# Changing a minibinder's side chains against grapevine UDP-glycosyltransferase 88F3

An extended strand offers backbone hydrogen bonds, while a leucine-rich helix offers a greasy surface with charged residues nearby. A binder faced both kinds of chemistry at this site on UDP-glycosyltransferase 88F3 from *Vitis vinifera*. All structures and binding effects here were inferred by computation, and none was observed experimentally.

Target sequence, possibly one domain of the protein: MAASCLYAPLEKVPLIFRDVKNDAIALNGDLKESKLPKMKDAIVLYPAPGIGHLVSMVELGKLILSLYDCEFSIIVLLTTGPFDSPATTSYIDRISQTTSSISFHRFPYLPFTASPTLSRLANMFEFLSLNDYNVLQSLQQLSKASSIRAVILDSFCTSAFPLARGLGIPCSN

Starting binder: GIESIEVEKTFEIDGDKYALSKMTLNGKSAKFLLSFDKKRKEIHIDFRDSEFFQSLKNYMGEGKAEEVREKLLNKAKKLGIIQ

Computed backbone of the complex, before any changes:
Amino acid sequence: MAASCLYAPLEKVPLIFRDVKNDAIALNGDLKESKLPKMKDAIVLYPAPGIGHLVSMVELGKLILSLYDCEFSIIVLLTTGPFDSPATTSYIDRISQTTSSISFHRFPYLPFTASPTLSRLANMFEFLSLNDYNVLQSLQQLSKASSIRAVILDSFCTSAFPLARGLGIPCSN
Amino acid sequence: GIESIEVEKTFEIDGDKYALSKMTLNGKSAKFLLSFDKKRKEIHIDFRDSEFFQSLKNYMGEGKAEEVREKLLNKAKKLGIIQ
């Protein structure tokens, strides 16, 4: 077996703890600088509607950027429809002004009449599935402009998974 | 102590696995990224919250480092980030 380090006992594996201010501590290992080669690449994030989902996904994008020293462009796909809140616009403006590696691609407004026989969550899943065409078009267009290395879906955005896979783009829920 | 380590989302970049997670320590929580650097053969735990990170460092320095290590290794193994 040629990969003996991957099979070492777990108590021997170094753990490297780091923060955004370059503070760090190692358990069972040494701190060393790591540099990654860079090509023009993109990571696409697709949050569910609502400010909480958007903020959570953008914070993930910031973590990814900190790992790769801003080697990626982060592109956030946004639905536009009845689930929107006024807080969303203010947040997007703030992030666009303060984080140049994160951009937002907003879909056209999709009118949606919630079914009174379905829960709020079920209506949200339905709304998201109706945006599948917008997702497909966006991924097709973006993949021509850059190498999309990952699509990361909100747990509610499950109908988009086969669209990314059909385009040969790595996708995670 | 460490009250919980909860996984919120897993994803892959270039075939490497990552877990966005939340650690709760003494009633305070912060999100972090758990991953395995295949080239360096290291587990990486990346925080954006520096105040929480300092609290975690202080906790580990109070003789709790092995507890923290074991909990994170178990999570990484369970998630398939390492074997």
């Amino acid at each position: 077996m040629a990969a003996s380090c991957l099979y070492a006992p777990l108590e021997k594996v170094p753990l490297i703890f780091r923060d955004v201010k370059n503070d760090a501590i190692a358990l069972n290992g040494d701190l060393k600088e790591s540099k990654l080669p860079k090509m023009k690449d993109a990571i696409v994030l697709y949050p569910a509607p609502g400010i909480g989902h958007l903020v959570s996904m953008v914070e993930l994008g910031k973590l990814i950027l900190s790992l790769y020293d801003c080697e990626f462009s982060i592109i956030v796909l946004l639905t536009t429809g009845p689930f929107d809140s006024p807080a969303t616009t203010s947040y997007i403006d703030r992030i666009s002004q303060t984080t140049s590696s994160i951009s937002f691609h907003r879909f056209p407004y999709l009118p949606f009449t919630a079914s009174p026989t379905l829960s709020r969550l079920a209506n949200m899943f339905e709304f998201l599935s109706l945006n599948d065409y917008n997702v497909l078009q966006s991924l097709q267009q973006l993949s021509k402009a850059s190498s999309i290395r990952a699509v990361i879906l909100d747990s509610f955005c499950t109908s988009a998974f086969p669209l990314a896979r059909g385009l040969g783009i790595p996708c995670s829920n | 102590g460490i009250e919980s380590i909860e996984v919120e989302k897993t994803f892959e970049i270039d075939g490497d696995k990552y877990a966005l997670s939340k650690m709760t320590l003494n009633g305070k929580s912060a999100k972090f990224l758990l991953s395995f650097d295949k080239k360096r053969k290291e587990i990486h735990i990346d925080f954006r919250d520096s105040e929480f990170f300092q609290s975690l460092k202080n906790y580990m320095g109070e003789g709790k480092a092995e507890e923290v290590r074991e909990k994170l290794l178990n999570k990484a193994k369970k998630l398939g980030i390492i074997q």

Every change was made in the binder. Each mutant was compared with the template, meaning the best design up to that point.

## Leucine in place of Ile13, valine in place of Tyr18, leucine in place of Arg48

Together, these changes were predicted to diminish binding. In the template, Ile13 lay against target Ile43, Tyr18 hydrogen-bonded to target Tyr68, and Arg48 touched target Lys62 and Leu63. The mutant could not be placed reliably, and no single change could be blamed.

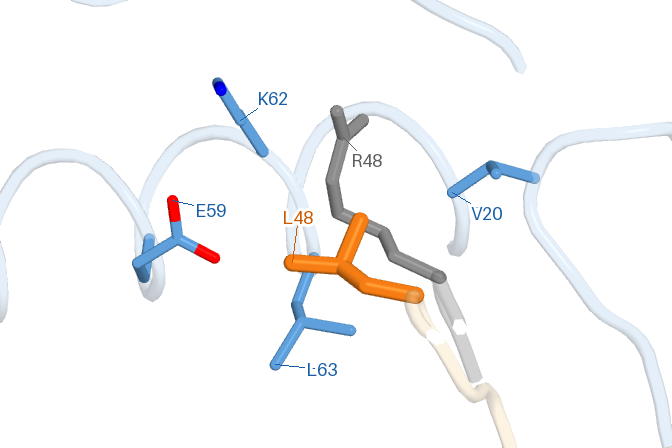
Leucine (orange) in place of Arg48 (gray), with target Val20, Glu59, Lys62 and Leu63 in blue. The close-ups each come from a single predicted structure, whose polar contacts are dashed; the text follows the consensus of the predictions, so the two can differ.

## Asparagine in place of Lys41, leucine in place of Ile43, tyrosine in place of Leu73

This trio was predicted to boost binding and became the template. Leu43 kept the backbone hydrogen bonds to target Pro14 and Ile16 but gave up target Val13, which binder Phe36 picked up. In the second helix, Tyr73 rested on target Lys12 instead of Leu10 and Leu15, while position 41 stayed peripheral. The individual contributions were not separated.

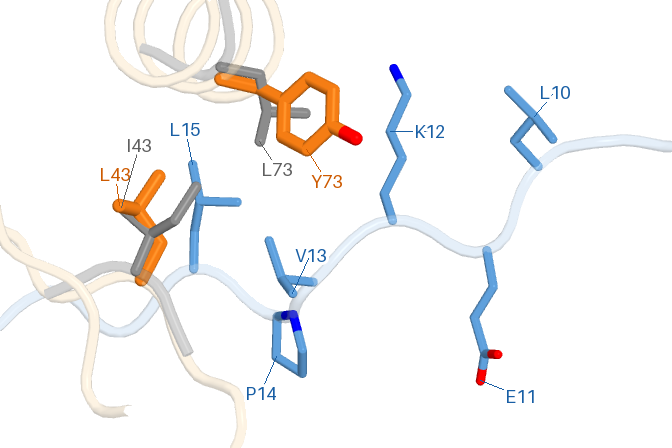
Leucine in place of Ile43 and tyrosine in place of Leu73, beside target Leu10 through Leu15.

## Leucine in place of Phe36, valine in place of Leu43, leucine in place of Ile45

The combination was predicted to diminish binding sharply, and gave no dependable complex. The original residues covered target Val13, Leu15 and Phe17. All the replacements were hydrophobic, suggesting that side-chain shape also mattered along this stretch.

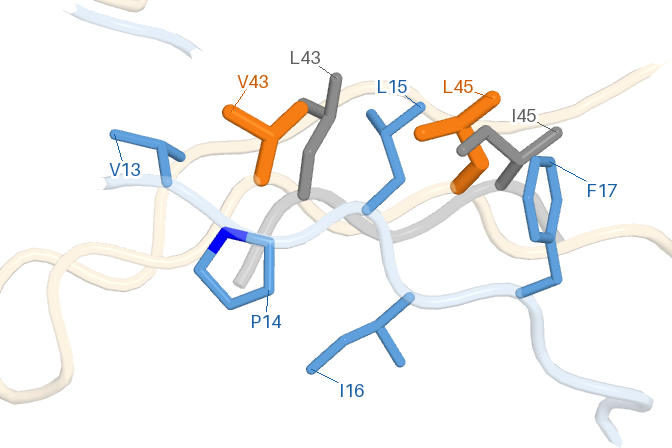
Leucine in place of Ile45 and valine in place of Leu43, with target Val13 through Phe17.

## Isoleucine in place of Leu43, isoleucine in place of His44, alanine in place of Arg48

Predicted binding diminished with this mutant. Ile43 regained target Val13, but Ile44 lacked histidine's hydrogen bond to target Arg18. Ala48 surrendered most of arginine's packing and its hydrogen bond to target Ser66. Those losses may have outweighed removing a positive charge near target Lys62.

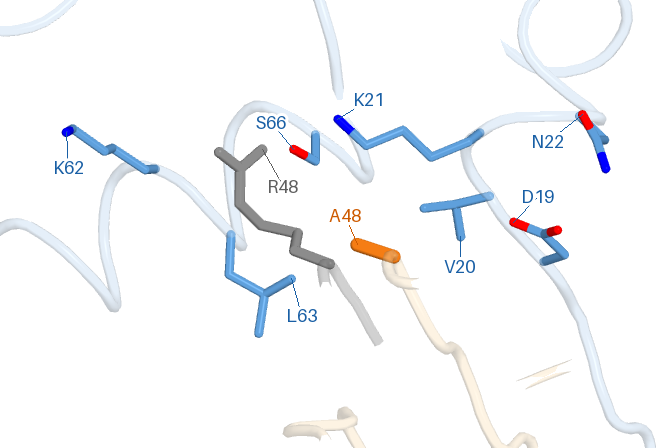
Alanine in place of Arg48, near target Val20, Lys21, Lys62, Leu63 and Ser66.

## Arginine in place of Lys9, tyrosine in place of Phe11, glutamate in place of Tyr73

These changes were predicted to diminish binding greatly, leaving the binder's position uncertain. Lys9 had bonded to the backbone of target Leu153, and Tyr73 had touched target Lys12. Phe11 had sat among target Leu60, Ile64 and Ile152, where an added hydroxyl might have been costly to bury, although that change was not isolated.

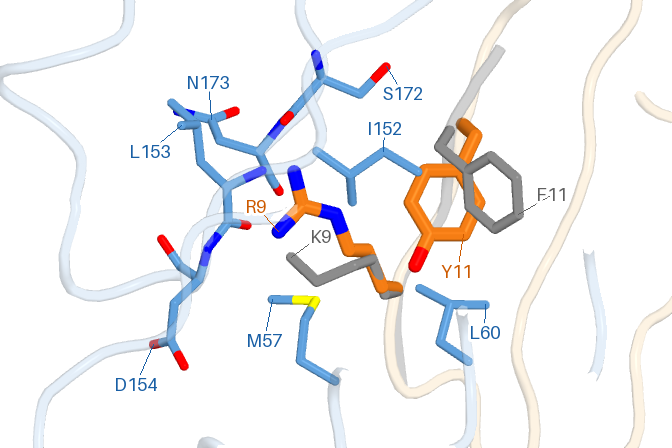
Tyrosine in place of Phe11 and arginine in place of Lys9, overlaid on the template's pose near target Leu60, Ile152 and Leu153.

## Tyrosine in place of Asn41, Leu72 and Ile82

The three tyrosines were predicted to diminish binding severely, and no trustworthy arrangement emerged. Of the replaced residues, only Leu72 had made substantial contact, with target Leu15 and Phe17. Crowding there was one possible cause.

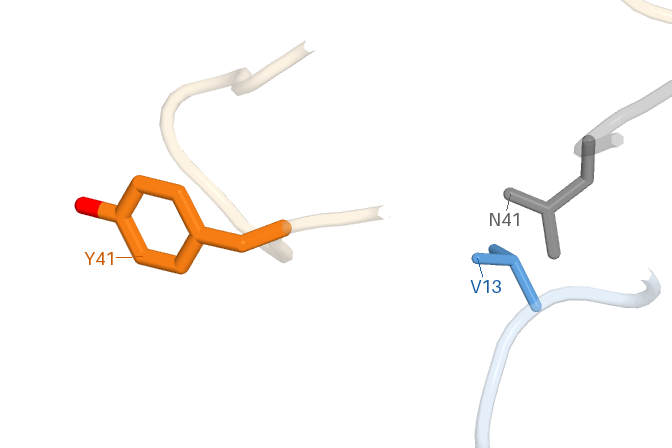
Tyrosine in place of Asn41, overlaid on the template's pose beside target Val13.

## Aspartate in place of Ile45

Aspartate here was predicted to diminish binding strongly, with no reliable placement. Ile45, in the fourth strand, had paired its backbone with target Ile16 and Arg18 while its side chain met target Leu15 and Phe17. A carboxylate between those nonpolar groups would probably lose its water without compensation.

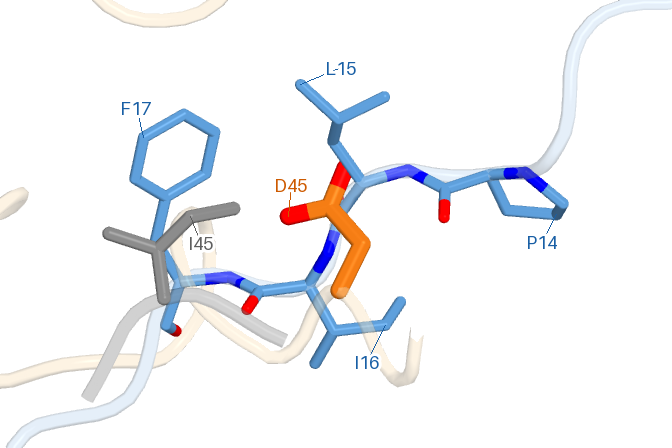
Aspartate in place of Ile45, superimposed on the template's pose with target Pro14 through Phe17.

## Phenylalanine in place of Arg48

This loop change was predicted to boost binding and was carried forward. The ring lay against target Val20 and Glu59, and the like-charge pairing with target Lys62 disappeared. Binder Ile13 and Asp16 gained hydrogen bonds to target Tyr68, although some first-strand contacts were lost. Leucine and alanine had also removed the charge, so aromatic packing may have mattered, but both came with other changes.

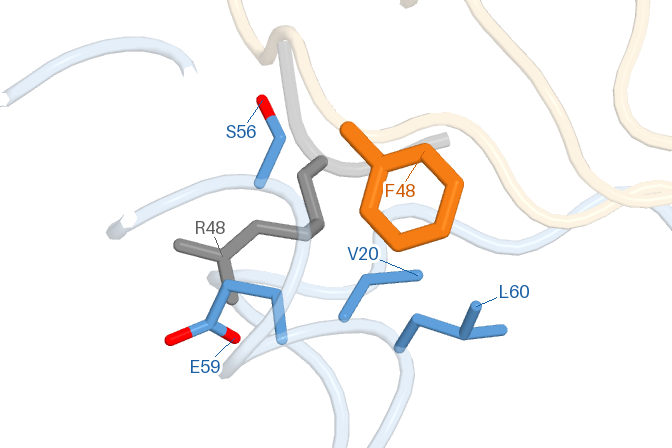
Phenylalanine in place of Arg48, with the old binder overlaid on the new pose near target Val20, Glu59 and Leu60.

## Glutamate in place of Lys78

Reversing this charge was predicted to boost binding, and Glu78 joined the template. Neither residue at this second-helix position touched the target consistently. Binder Phe11 gained contact with target Ser172, but the contacts offered no direct explanation.

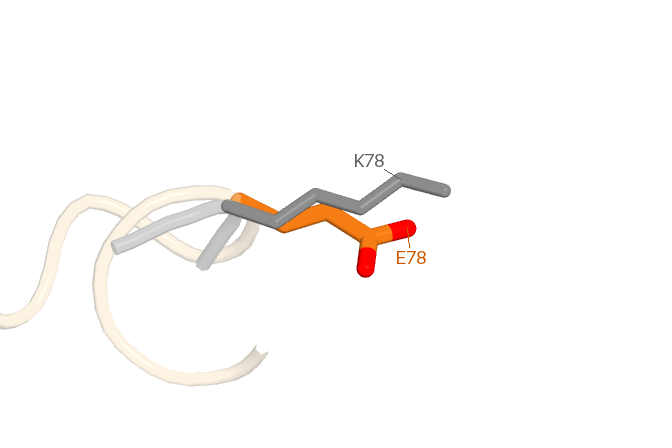
Glutamate in place of Lys78, with no target residue near enough to draw.

## Arginine in place of Phe36

Predicted binding diminished steeply with arginine in this third-strand position. Packing against target Val13 vanished, as did binder Ile13's backbone bond to target Tyr68. A flexible, charged side chain was probably a poor substitute for a ring beside valine.

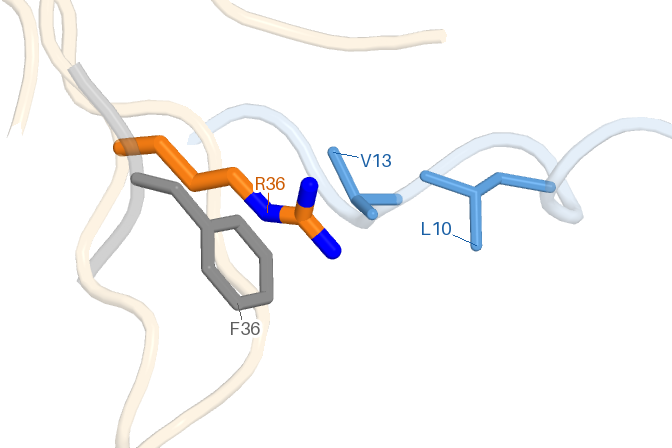
Arginine in place of Phe36, with target Leu10 and Val13.

## Alanine in place of Lys9

Trimming this lysine was predicted to diminish binding greatly. It had packed against target Ile152 and Ser172 and hydrogen-bonded to target Ser155 and the Leu153 backbone. Alanine kept none of this and the binder shifted, suggesting that lysine's reach and polar tip anchored the first strand.

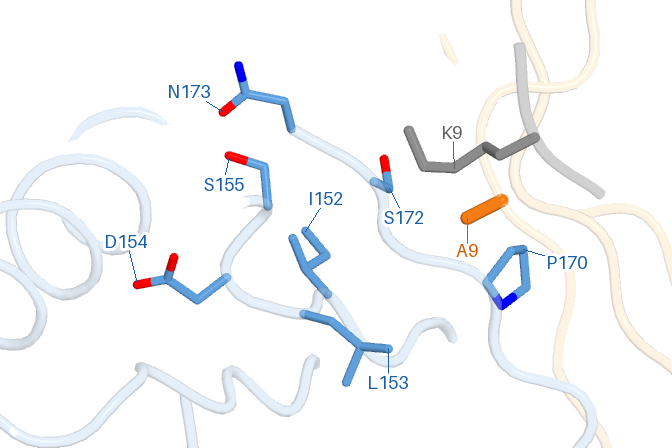
Alanine in place of Lys9, near target Ile152, Leu153, Ser155 and Ser172.

## Serine in place of Asp14

Serine in this loop was predicted to diminish binding sharply. Aspartate had formed a salt bridge with target Arg149, whereas serine only grazed that residue and target Phe72. Losing the charge pair was the likely cost.

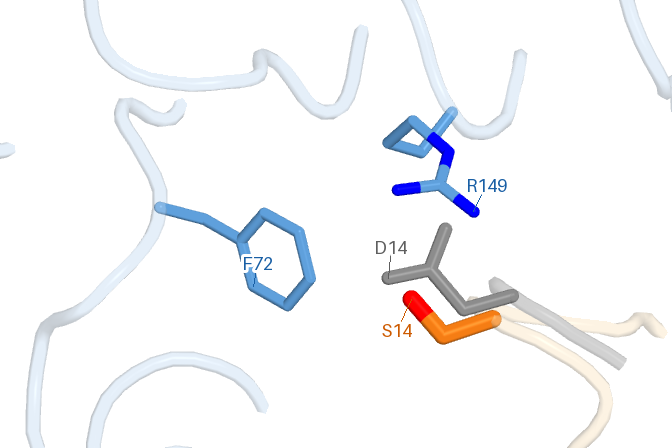
Serine in place of Asp14, beside target Phe72 and Arg149.

## Tryptophan in place of Tyr18

The larger ring was predicted to diminish binding severely, and the complex became uncertain. From the second strand, Tyr18 had both touched and hydrogen-bonded to target Tyr68. An indole probably could not reproduce the phenol's geometry.

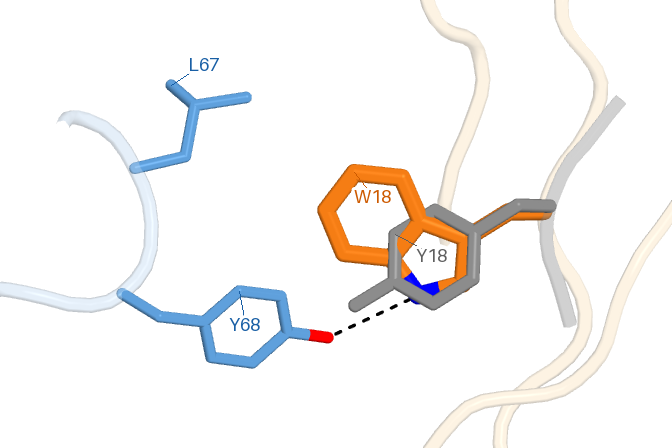
Tryptophan in place of Tyr18, with target Leu67 and Tyr68.

## Phenylalanine in place of Glu8, isoleucine in place of Lys9, histidine in place of Thr10

Rewriting this stretch was predicted to diminish binding heavily. The binder moved, and none of the new residues held a lasting target contact. Thr10's backbone pairing with target Asn173 disappeared along with Lys9's network. Given the alanine mutant, losing lysine might have been enough.

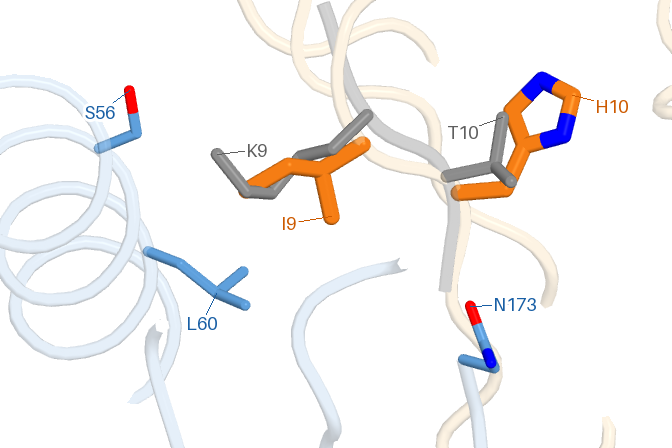
Isoleucine in place of Lys9 and histidine in place of Thr10, with the old binder overlaid on the new pose near target Ser56, Leu60 and Asn173.

## Methionine in place of Leu72

Methionine was predicted to diminish binding. It still touched target Phe17, while elsewhere binder Phe48 lost target Leu60 and binder Lys39 gained a salt bridge to target Asp69. These mixed shifts did not clearly explain the result.

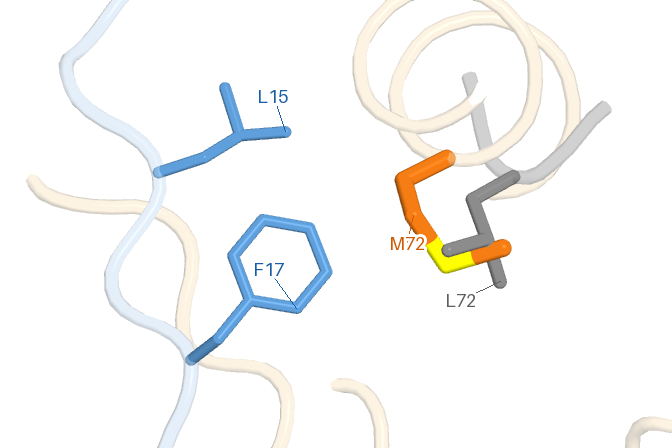
Methionine in place of Leu72, beside target Leu15 and Phe17.

## Tryptophan in place of Glu42

This fourth-strand change was predicted to diminish binding greatly. Tryptophan kept target Ile16 and added target Pro14, Asp30 and Leu31. However, binder Ile13 and Asp16 lost their hydrogen bonds to target Tyr68, so extra local packing may have compromised the fit elsewhere.

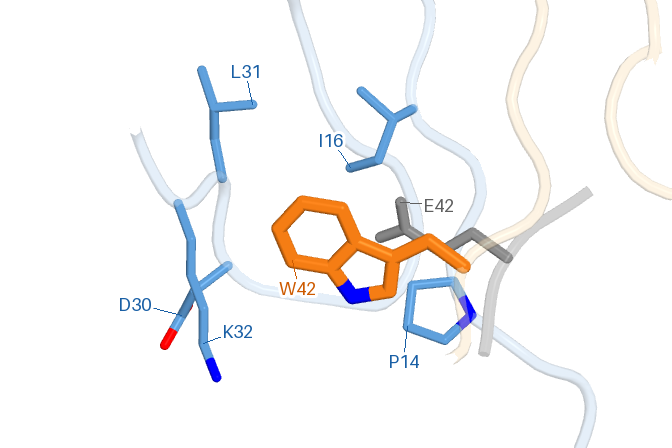
Tryptophan in place of Glu42, with target Pro14, Ile16, Asp30 and Leu31.

## Valine in place of Ile13

Removing one carbon was predicted to diminish binding strongly. Valine still met target Ile43, Tyr68 and Phe72 but no longer reached Ile64, and binder Lys9 lost its bond to target Leu153. This hydrophobic pocket apparently needed more complete filling.

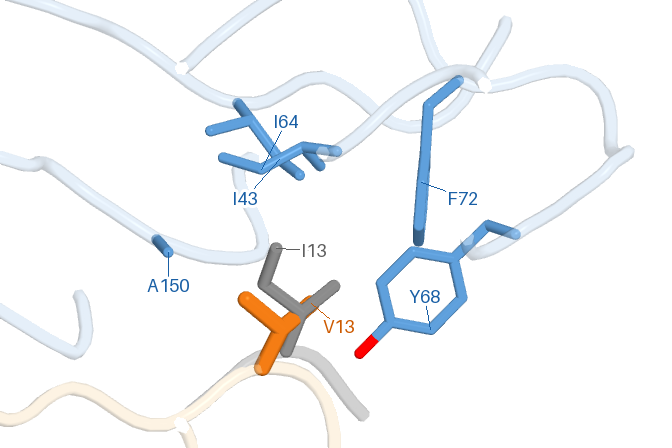
Valine in place of Ile13, among target Ile43, Ile64, Tyr68 and Phe72.

## Leucine in place of Glu8

With leucine here, predicted binding diminished sharply and no convincing complex remained. Glu8 had only brushed target Asn173, so its contacts did not account for the effect.

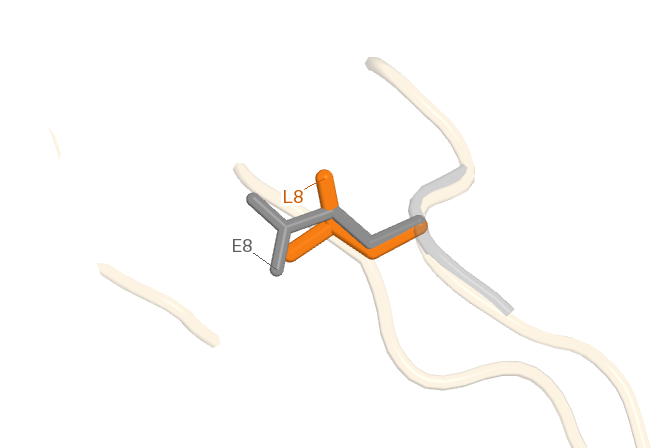
Leucine in place of Glu8, overlaid on the template's pose, with no target residue close enough to show.

## What the predictions favored

The best design was the Glu78 mutant, which also carried Asn41, Leu43, Phe48 and Tyr73. Together, these changes were predicted to boost binding greatly over the start, with a confidently modelled interface.

Final binder: GIESIEVEKTFEIDGDKYALSKMTLNGKSAKFLLSFDKKRNELHIDFFDSEFFQSLKNYMGEGKAEEVREKLYNKAKELGIIQ

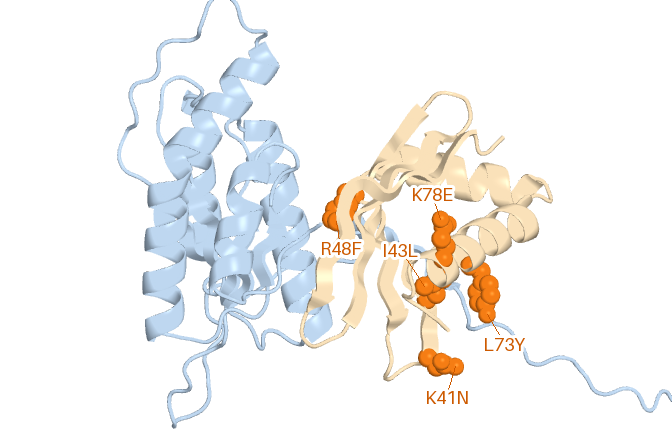
The final complex, with the target pale blue, the binder pale orange and the changed side chains as orange spheres.

The predictions favored a binder strand, residues 43 to 47, paired with the target backbone from Pro14 to Val20. Hydrophobic Phe36, Leu43, Ile45 and Leu72 on the binder covered target Val13, Leu15 and Phe17. At binder position 48, beside the target helix, phenylalanine was preferred to arginine.

Across the site, the models favored a long hydrogen-bond donor at binder position 9, isoleucine's full bulk at 13, an acid at 14 facing target Arg149, and tyrosine at 18 facing target Tyr68. They also preferred glutamate at binder positions 8 and 78, for unclear reasons. They disfavored charges at 36 and 45, shorter side chains at 9 and 13, and tryptophan at 18 or 42, even where it added contacts.